The site on bacterial nicotinamide-nucleotide adenylyltransferase poses a mixed chemical problem. A patch of aromatic and aliphatic side chains lies beside loops rich in charged and polar groups, so a binder must cover the greasy surface while replacing the hydrogen bonds those loops would make with water. All structures and binding effects described here are computed predictions, not laboratory measurements.

Target sequence: MLSTALFIGRFQPFHLGHLDAFKQALSENDRVIIGIGSSEQNYVEENPFTAGERFEMIEKTMDAEGVDHAKYMIIPIRNIDNFSLWASHVKLLCPTFQRLYTGSHMVKELFAKHASDIEVMDVDIKLDANATTIREKILSEDPSWEELVPPTVAEYLKEKHAASRLKDIRLPRK

Starting minibinder, 73 residues: MPGENSYILKYDGESFRVAIISIDKLFVTVKVYDEDGRLLFEVQIPVSQVPPEDNSTLSARVKEAIDEWRRRQ

Folding the sequences together gives this model.
Amino acid sequence: MLSTALFIGRFQPFHLGHLDAFKQALSENDRVIIGIGSSEQNYVEENPFTAGERFEMIEKTMDAEGVDHAKYMIIPIRNIDNFSLWASHVKLLCPTFQRLYTGSHMVKELFAKHASDIEVMDVDIKLDANATTIREKILSEDPSWEELVPPTVAEYLKEKHAASRLKDIRLPRK
Amino acid sequence: MPGENSYILKYDGESFRVAIISIDKLFVTVKVYDEDGRLLFEVQIPVSQVPPEDNSTLSARVKEAIDEWRRRQ
Repeated sequence: MLSTALFIGRFQPFHLGHLDAFKQALSENDRVIIGIGSSEQNYVEENPFTAGERFEMIEKTMDAEGVDHAKYMIIPIRNIDNFSLWASHVKLLCPTFQRLYTGSHMVKELFAKHASDIEVMDVDIKLDANATTIREKILSEDPSWEELVPPTVAEYLKEKHAASRLKDIRLPRK
Repeated sequence: MPGENSYILKYDGESFRVAIISIDKLFVTVKVYDEDGRLLFEVQIPVSQVPPEDNSTLSARVKEAIDEWRRRQ
């Protein structure tokens, strides 16, 4: 029986900590579902990049890493406000999976309470940088953010003029 | 008690421990501790403000709560 893992995150942007977590999940399972959470949000402070852009960042990275396309899939997962239904909502949107890889304390709690058939695997994203720190560095034009993401993501974000987008979001038009 | 359901939040050069106490239909309840384990405050955050996929949205709301708590000191 093939094992399938879910790795869910917002990927705003996809960074090296996410890549390490994905590789861990793939090393322990036959394939990995990458769930793009809050997929309906874009061009806002905490979710500046669209689900499509997040998809492209991930796909370009996996291509550069030589990851077999048969080993992963990317599924957008919109948010819902009823947390008693959140685990079931995720399970309904995804192909069948047996394990969930997450560093989110809320996700661990929700699956433990409402989807105990899923084995929850703790992911320790050990890199100091996180998506919020990366976005602040992009906004302030501190180039050290490029060391915190895959080269494919750095190139993608520069092509999309990410710094300008983040500035426009911070100072919205009247 | 800050146990297995807690994480470290760095904000304004300080470290805080954020413990998730409960999640119900309407609220996520958290306790915020300093690095010495002293409870600073408890807050309830509407679930609509904290999509659960990673810790960063919760951390953003907790930073706001720390700012408000500080203004009240």

Each variant is built on and compared with the reference, the best design so far.

## Lys25 to Leu

Binder Lys25, in a loop, only grazes target Asp81, Asn82 and Ser84. With Leu here, the design is predicted to bind far more weakly. It cannot be placed reliably on the target, so no contacts explain the loss, and Lys stays.

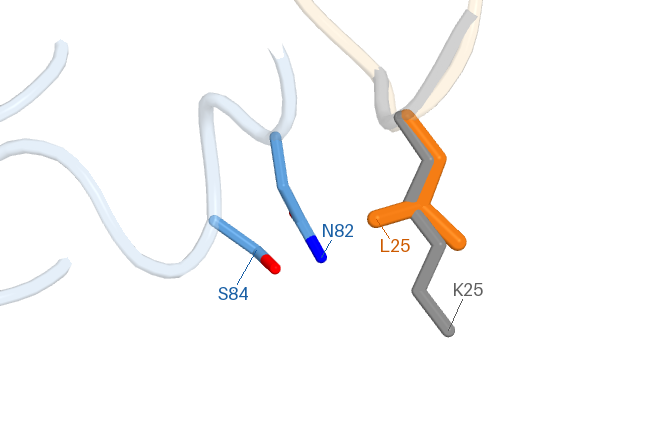
Lys25 to Leu near target Asn82 and Ser84, overlaid on the reference pose, with the old side chain gray, the new one orange and target residues blue. Throughout, dashed lines are the polar contacts of just the one model drawn; some don't hold up in repeat predictions, and the text doesn't count them.

## Asp24 to Tyr

The neighbouring binder residue, Asp24, brushes target Phe83. Substituting Tyr leaves predicted binding about the same. The ring finds no lasting partner, which probably explains why, and the substitution is dropped.

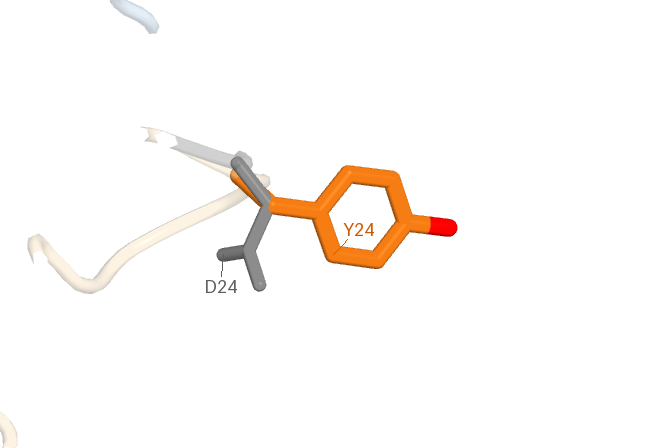
Asp24 to Tyr, with no target residue near enough to draw.

## Val50 to Arg and Ser56 to Arg

Binder loop residue Val50 rests against target Met106, while Ser56, in the binder's helix, hydrogen-bonds to target Arg10. The variant with Arg at both is predicted to bind much more weakly and is discarded. No dependable pose emerges. Charge on the hydrophobic patch or repulsion from Arg10 could be responsible, but the substitutions cannot be judged separately.

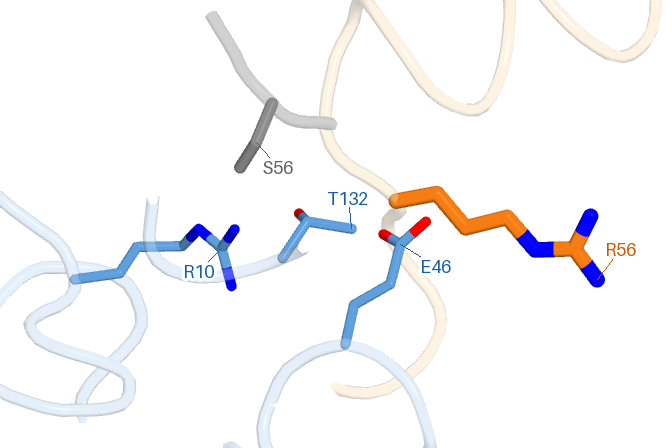
Ser56 to Arg, overlaid on the reference pose, with target Arg10, Glu46 and Thr132.

## Val28 to Trp

Val28, on the binder's third strand, just reaches target Phe83 and Met106. The Trp variant is predicted to bind more weakly, so Val remains. The indole lies against target Met106, Glu109 and Leu110, but binder Ile23 loses Met106 and Glu109, and binder Pro52 also loses Met106. The large ring seems to displace useful packing.

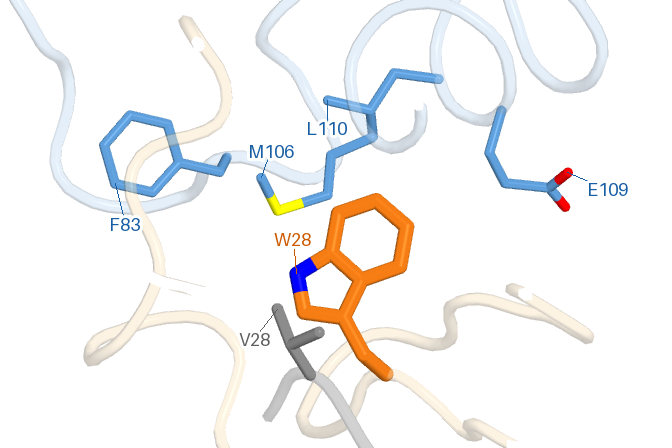
Val28 to Trp with target Phe83, Met106, Glu109 and Leu110.

## Lys25 to Glu

This substitution reverses the charge of binder Lys25, at the fringe of target Asp81, Asn82 and Ser84. Predicted binding hardly moves, and the reference stands. Glu still skims Asp81 and Asn82, suggesting that charge matters little here.

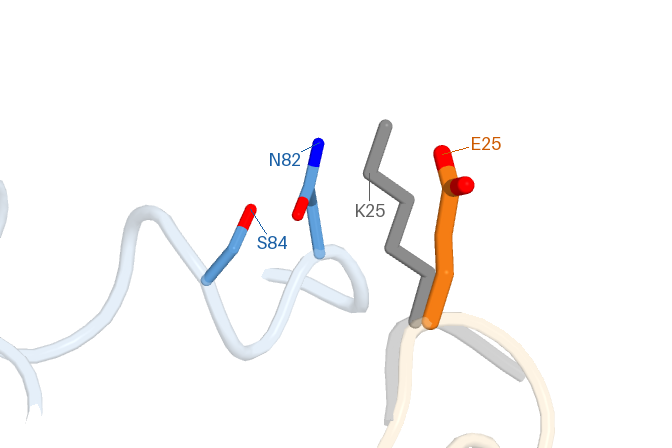
Lys25 to Glu beside target Asn82 and Ser84.

## Ser48 to His and Leu58 to Val

Binder loop residue Ser48 lightly touches target Asp81, and binder helix residue Leu58 leans on target Met106. With His and Val in their places, the design is predicted to bind about as tightly, and neither is kept. Each new residue retains the old partner, so the interface apparently gains little.

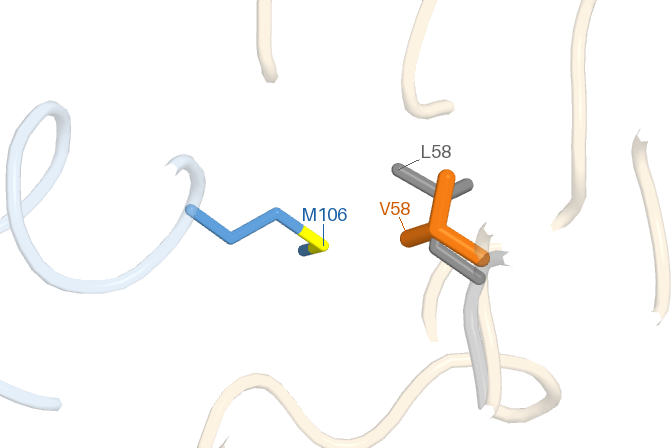
Leu58 to Val against target Met106.

## Pro52 to Lys

Binder loop residue Pro52 nestles among target Phe83, Trp86, Met106 and Leu110, with its backbone hydrogen-bonded to target Ser104. Changing it to Lys makes no real difference to predicted binding, and Pro stays. However, the binder adopts a different pose, in which Lys has no stable contact. The result therefore does not show that the hydrophobic pocket accepts a charge.

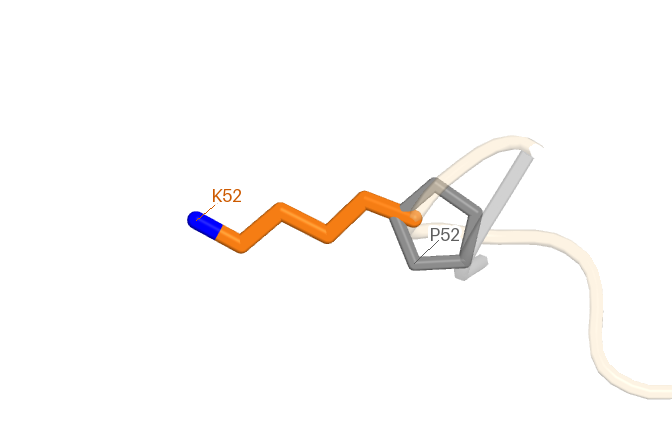
Pro52 to Lys, with the old binder overlaid on the new pose and no target residue close enough to draw.

## Lys25 to Thr

Thr puts a short, branched, polar side chain where binder Lys25 skirts target Asp81, Asn82 and Ser84. The variant is predicted to bind much like the reference and is not adopted. Thr makes only glancing contact with Asp81 and Asn82, probably too little to matter.

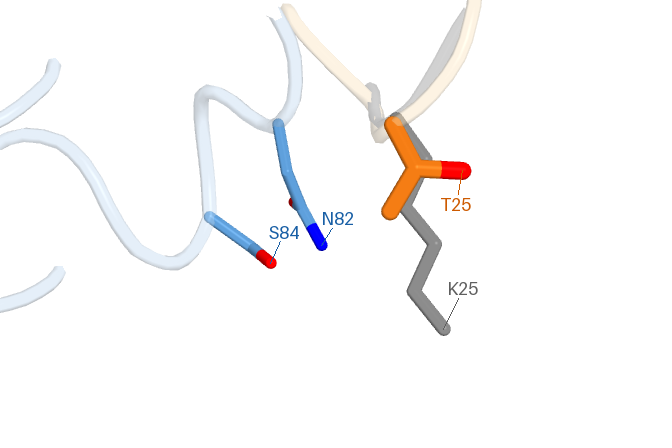
Lys25 to Thr beside target Asn82 and Ser84.

## Glu4 to Thr

Glu4, in a loop near the binder's N-terminus, has no consistent target contact. Predicted binding is essentially unchanged with Thr, so Glu stays. Thr is equally unengaged, as expected of a position outside the interface.

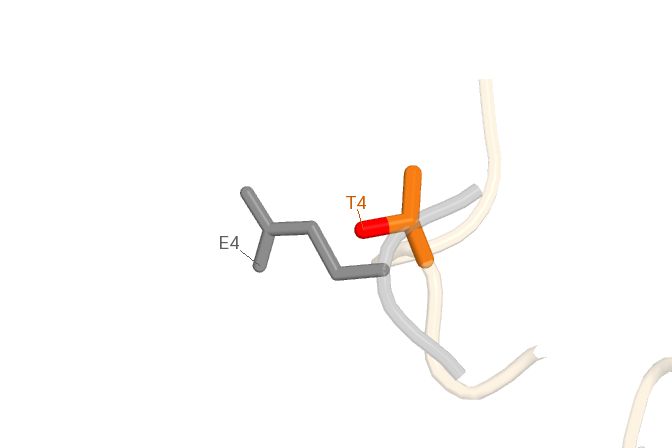
Glu4 to Thr, with no target residue within drawing range.

## Glu4 to Tyr

The same unpartnered binder Glu4 now becomes a large aromatic. This variant is predicted to bind neither more tightly nor more weakly, and is set aside. Binder Asn55 gains packing against target His105, but Tyr itself appears too remote to contribute.

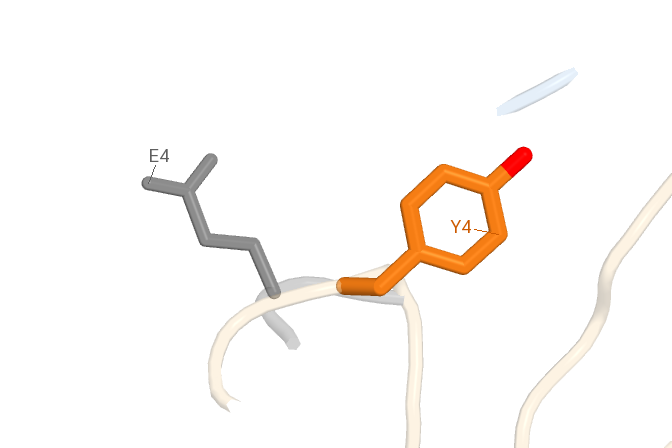
Glu4 to Tyr, with the old binder overlaid on the new pose and no target residue near enough to show.

## Lys25 to Gly

Gly removes the side chain of binder Lys25, which lies at the edge of target Asp81, Asn82 and Ser84. The design is predicted to bind more tightly and becomes the reference. Gly25 forms a backbone-to-backbone hydrogen bond with target Phe83, and binder Pro52 gains contact with target Val107. Glycine's small size and conformational freedom probably allow a main-chain approach that Lys, Leu, Glu and Thr do not.

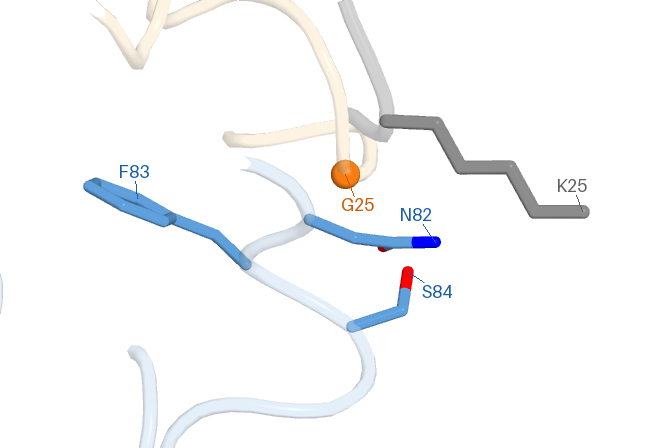
Lys25 to Gly with target Asn82, Phe83 and Ser84.

## Pro52 to Thr

Binder Pro52 now contacts target Phe83, Trp86, Met106, Val107 and Leu110, and keeps its backbone bond to Ser104. Far weaker binding is predicted for Thr, so Pro is retained. The model finds no trustworthy arrangement for the complex. Proline may shape the loop for this binding mode, which would also fit the altered pose with Lys.

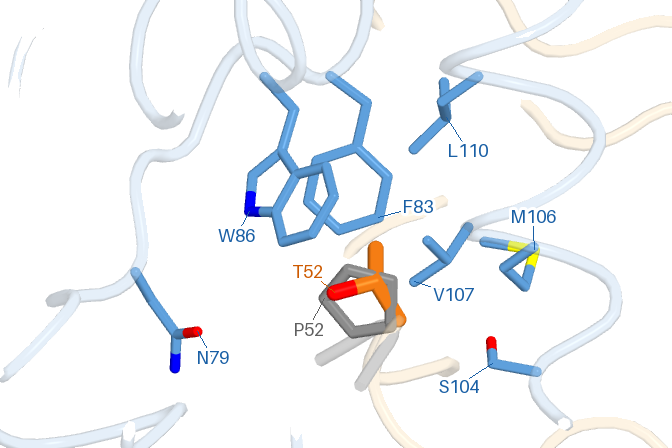
Pro52 to Thr among target Asn79, Phe83, Trp86, Ser104, Met106, Val107 and Leu110.

## Asn55 to Asp

Asn55, in the binder's helix, hydrogen-bonds to the backbone of target Gly103 and His105. With the similarly shaped Asp, the design is predicted to bind more tightly, and the substitution is carried forward. Asp gives up Gly103 but keeps the His105 backbone bond, and also hydrogen-bonds to and packs against that histidine's side chain. A carboxylate is probably the better acceptor for these neighbouring donors.

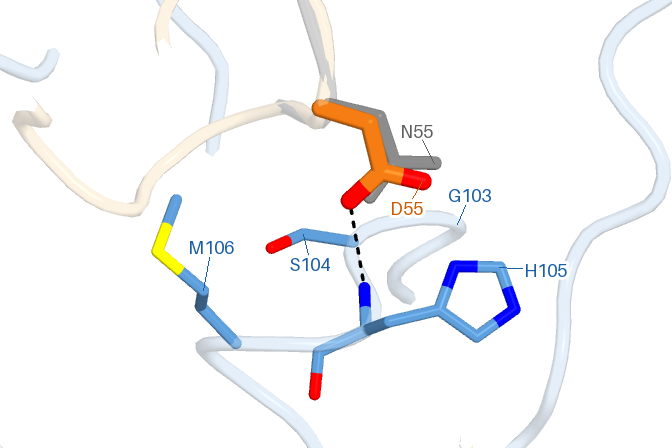
Asn55 to Asp with target Gly103, Ser104, His105 and Met106.

## Pro51 to Asp

Binder loop residue Pro51 sits loosely beside target Ser38, Gln41, Asn79, Phe83 and Met106. Tighter binding is predicted with Asp, which joins Gly25 and Asp55 in the reference. Asp51 forms a salt bridge with target Arg10 and hydrogen bonds to target Ser38, Asn47 and Asn79. Satisfying this polar cluster apparently outweighs both the nearby negative charge of target Glu46 and binder Pro52's lost contact with target Met106 and Leu110.

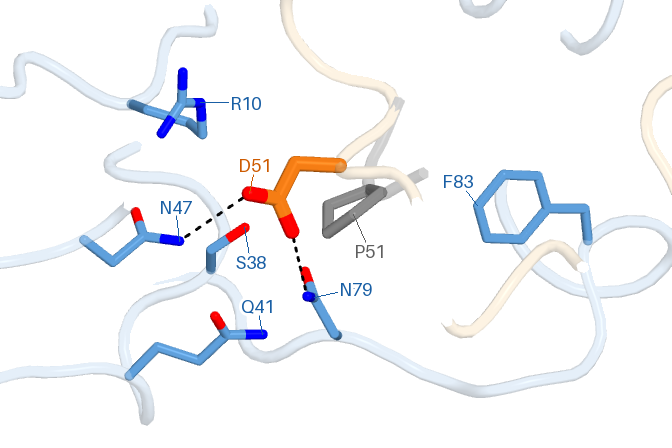
Pro51 to Asp with target Arg10, Ser38, Gln41, Asn47, Asn79 and Phe83.

## Tyr7 to Phe

Tyr7, on the binder's first strand, lies against target His105. Removing its hydroxyl leaves predicted binding level, and Tyr is kept. Phe makes the same contact, so the ring is probably what counts.

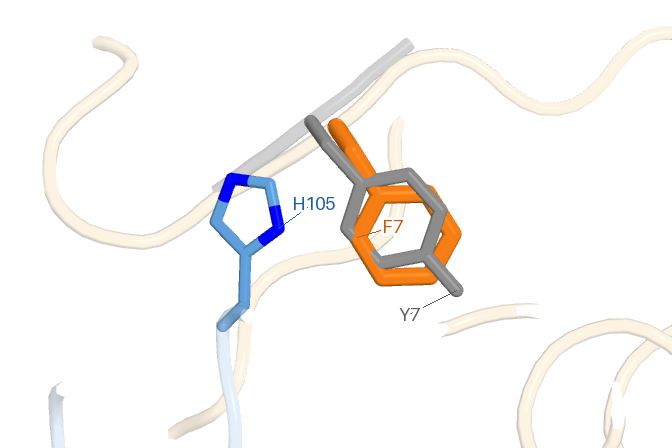
Tyr7 to Phe against target His105.

## Ser56 to Glu and Ala65 to His

Both positions are in the binder's helix, where Ser56 hydrogen-bonds to target Arg10 and Ala65 has no regular partner. The double variant is predicted to bind more tightly, and both substitutions enter the reference. Glu56 leaves Arg10 to lie against target Asn130 and Ala131, hydrogen-bonding to the backbone of Ala131 and Thr132 and to the Thr132 hydroxyl. A target helix begins here, and its exposed amides should suit a carboxylate. His65 remains unengaged, making Glu the likelier contributor, though no variant isolates it.

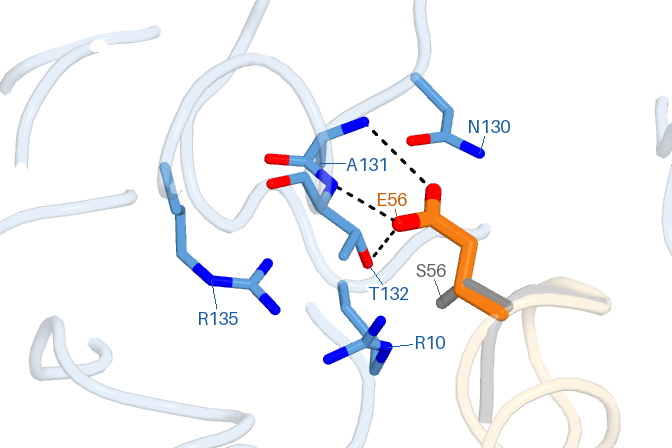
Ser56 to Glu with target Arg10, Asn130, Ala131, Thr132 and Arg135.

## Pro52 to His

In this reference, binder Pro52 touches target Phe83 and Trp86 and bonds through its backbone to target Ser104. The His variant is predicted to bind more weakly and is not taken forward. His keeps both aromatic contacts, reaches target Asn79 and hydrogen-bonds to the backbone of target Ile80, but the Ser104 bond disappears. Binder Asn5, Val50 and Glu56 also lose packing against target His105, Met106 and Ala131, respectively, suggesting that the larger ring shifts the binder.

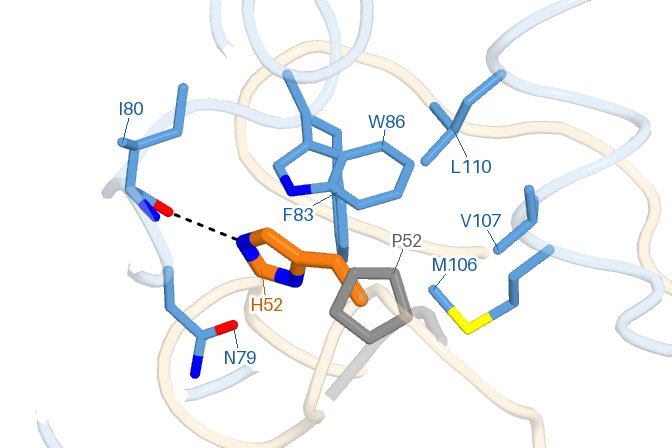
Pro52 to His among target Asn79, Ile80, Phe83, Trp86, Met106, Val107 and Leu110.

## What this target wants

The best design carries Gly25, Asp51, Asp55, Glu56 and His65. It is predicted to bind far more tightly than the starting design, with a confidently modelled interface.

Final sequence: MPGENSYILKYDGESFRVAIISIDGLFVTVKVYDEDGRLLFEVQIPVSQVDPEDDETLSARVKEHIDEWRRRQ

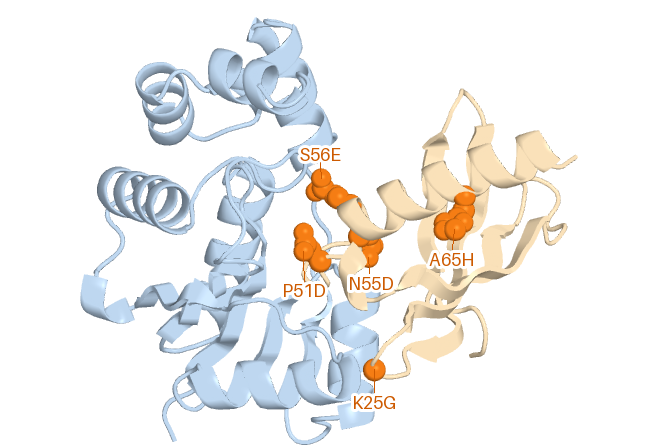
The final complex, with the target pale blue, the binder pale orange and side chains that differ from the start as orange spheres.

The predictions favor carboxylates placed against the target's hydrogen-bond donors: binder Asp51 at Arg10, Ser38, Asn47 and Asn79, binder Asp55 at His105, and probably binder Glu56 at Ala131 and Thr132. Binder Glu53 and Asp54, never varied, complete this acidic stretch by engaging target Ser38 and Arg10, while binder Arg61 pairs with target Glu46.

They also favor Gly at binder position 25, for backbone contact with target Phe83, and Pro at position 52, against target Phe83 and Trp86. Binder Ile20, Ile23, Val47, Val50 and Leu58 give aliphatic cover to the patch around target Phe83 and Met106, and either Tyr or Phe serves at binder position 7.

In the binder, the predictions argue against Leu at 25, bulky Trp at 28, Thr or His at 52, and paired arginines at 50 and 56. They show little to gain at peripheral positions such as 4 and 24.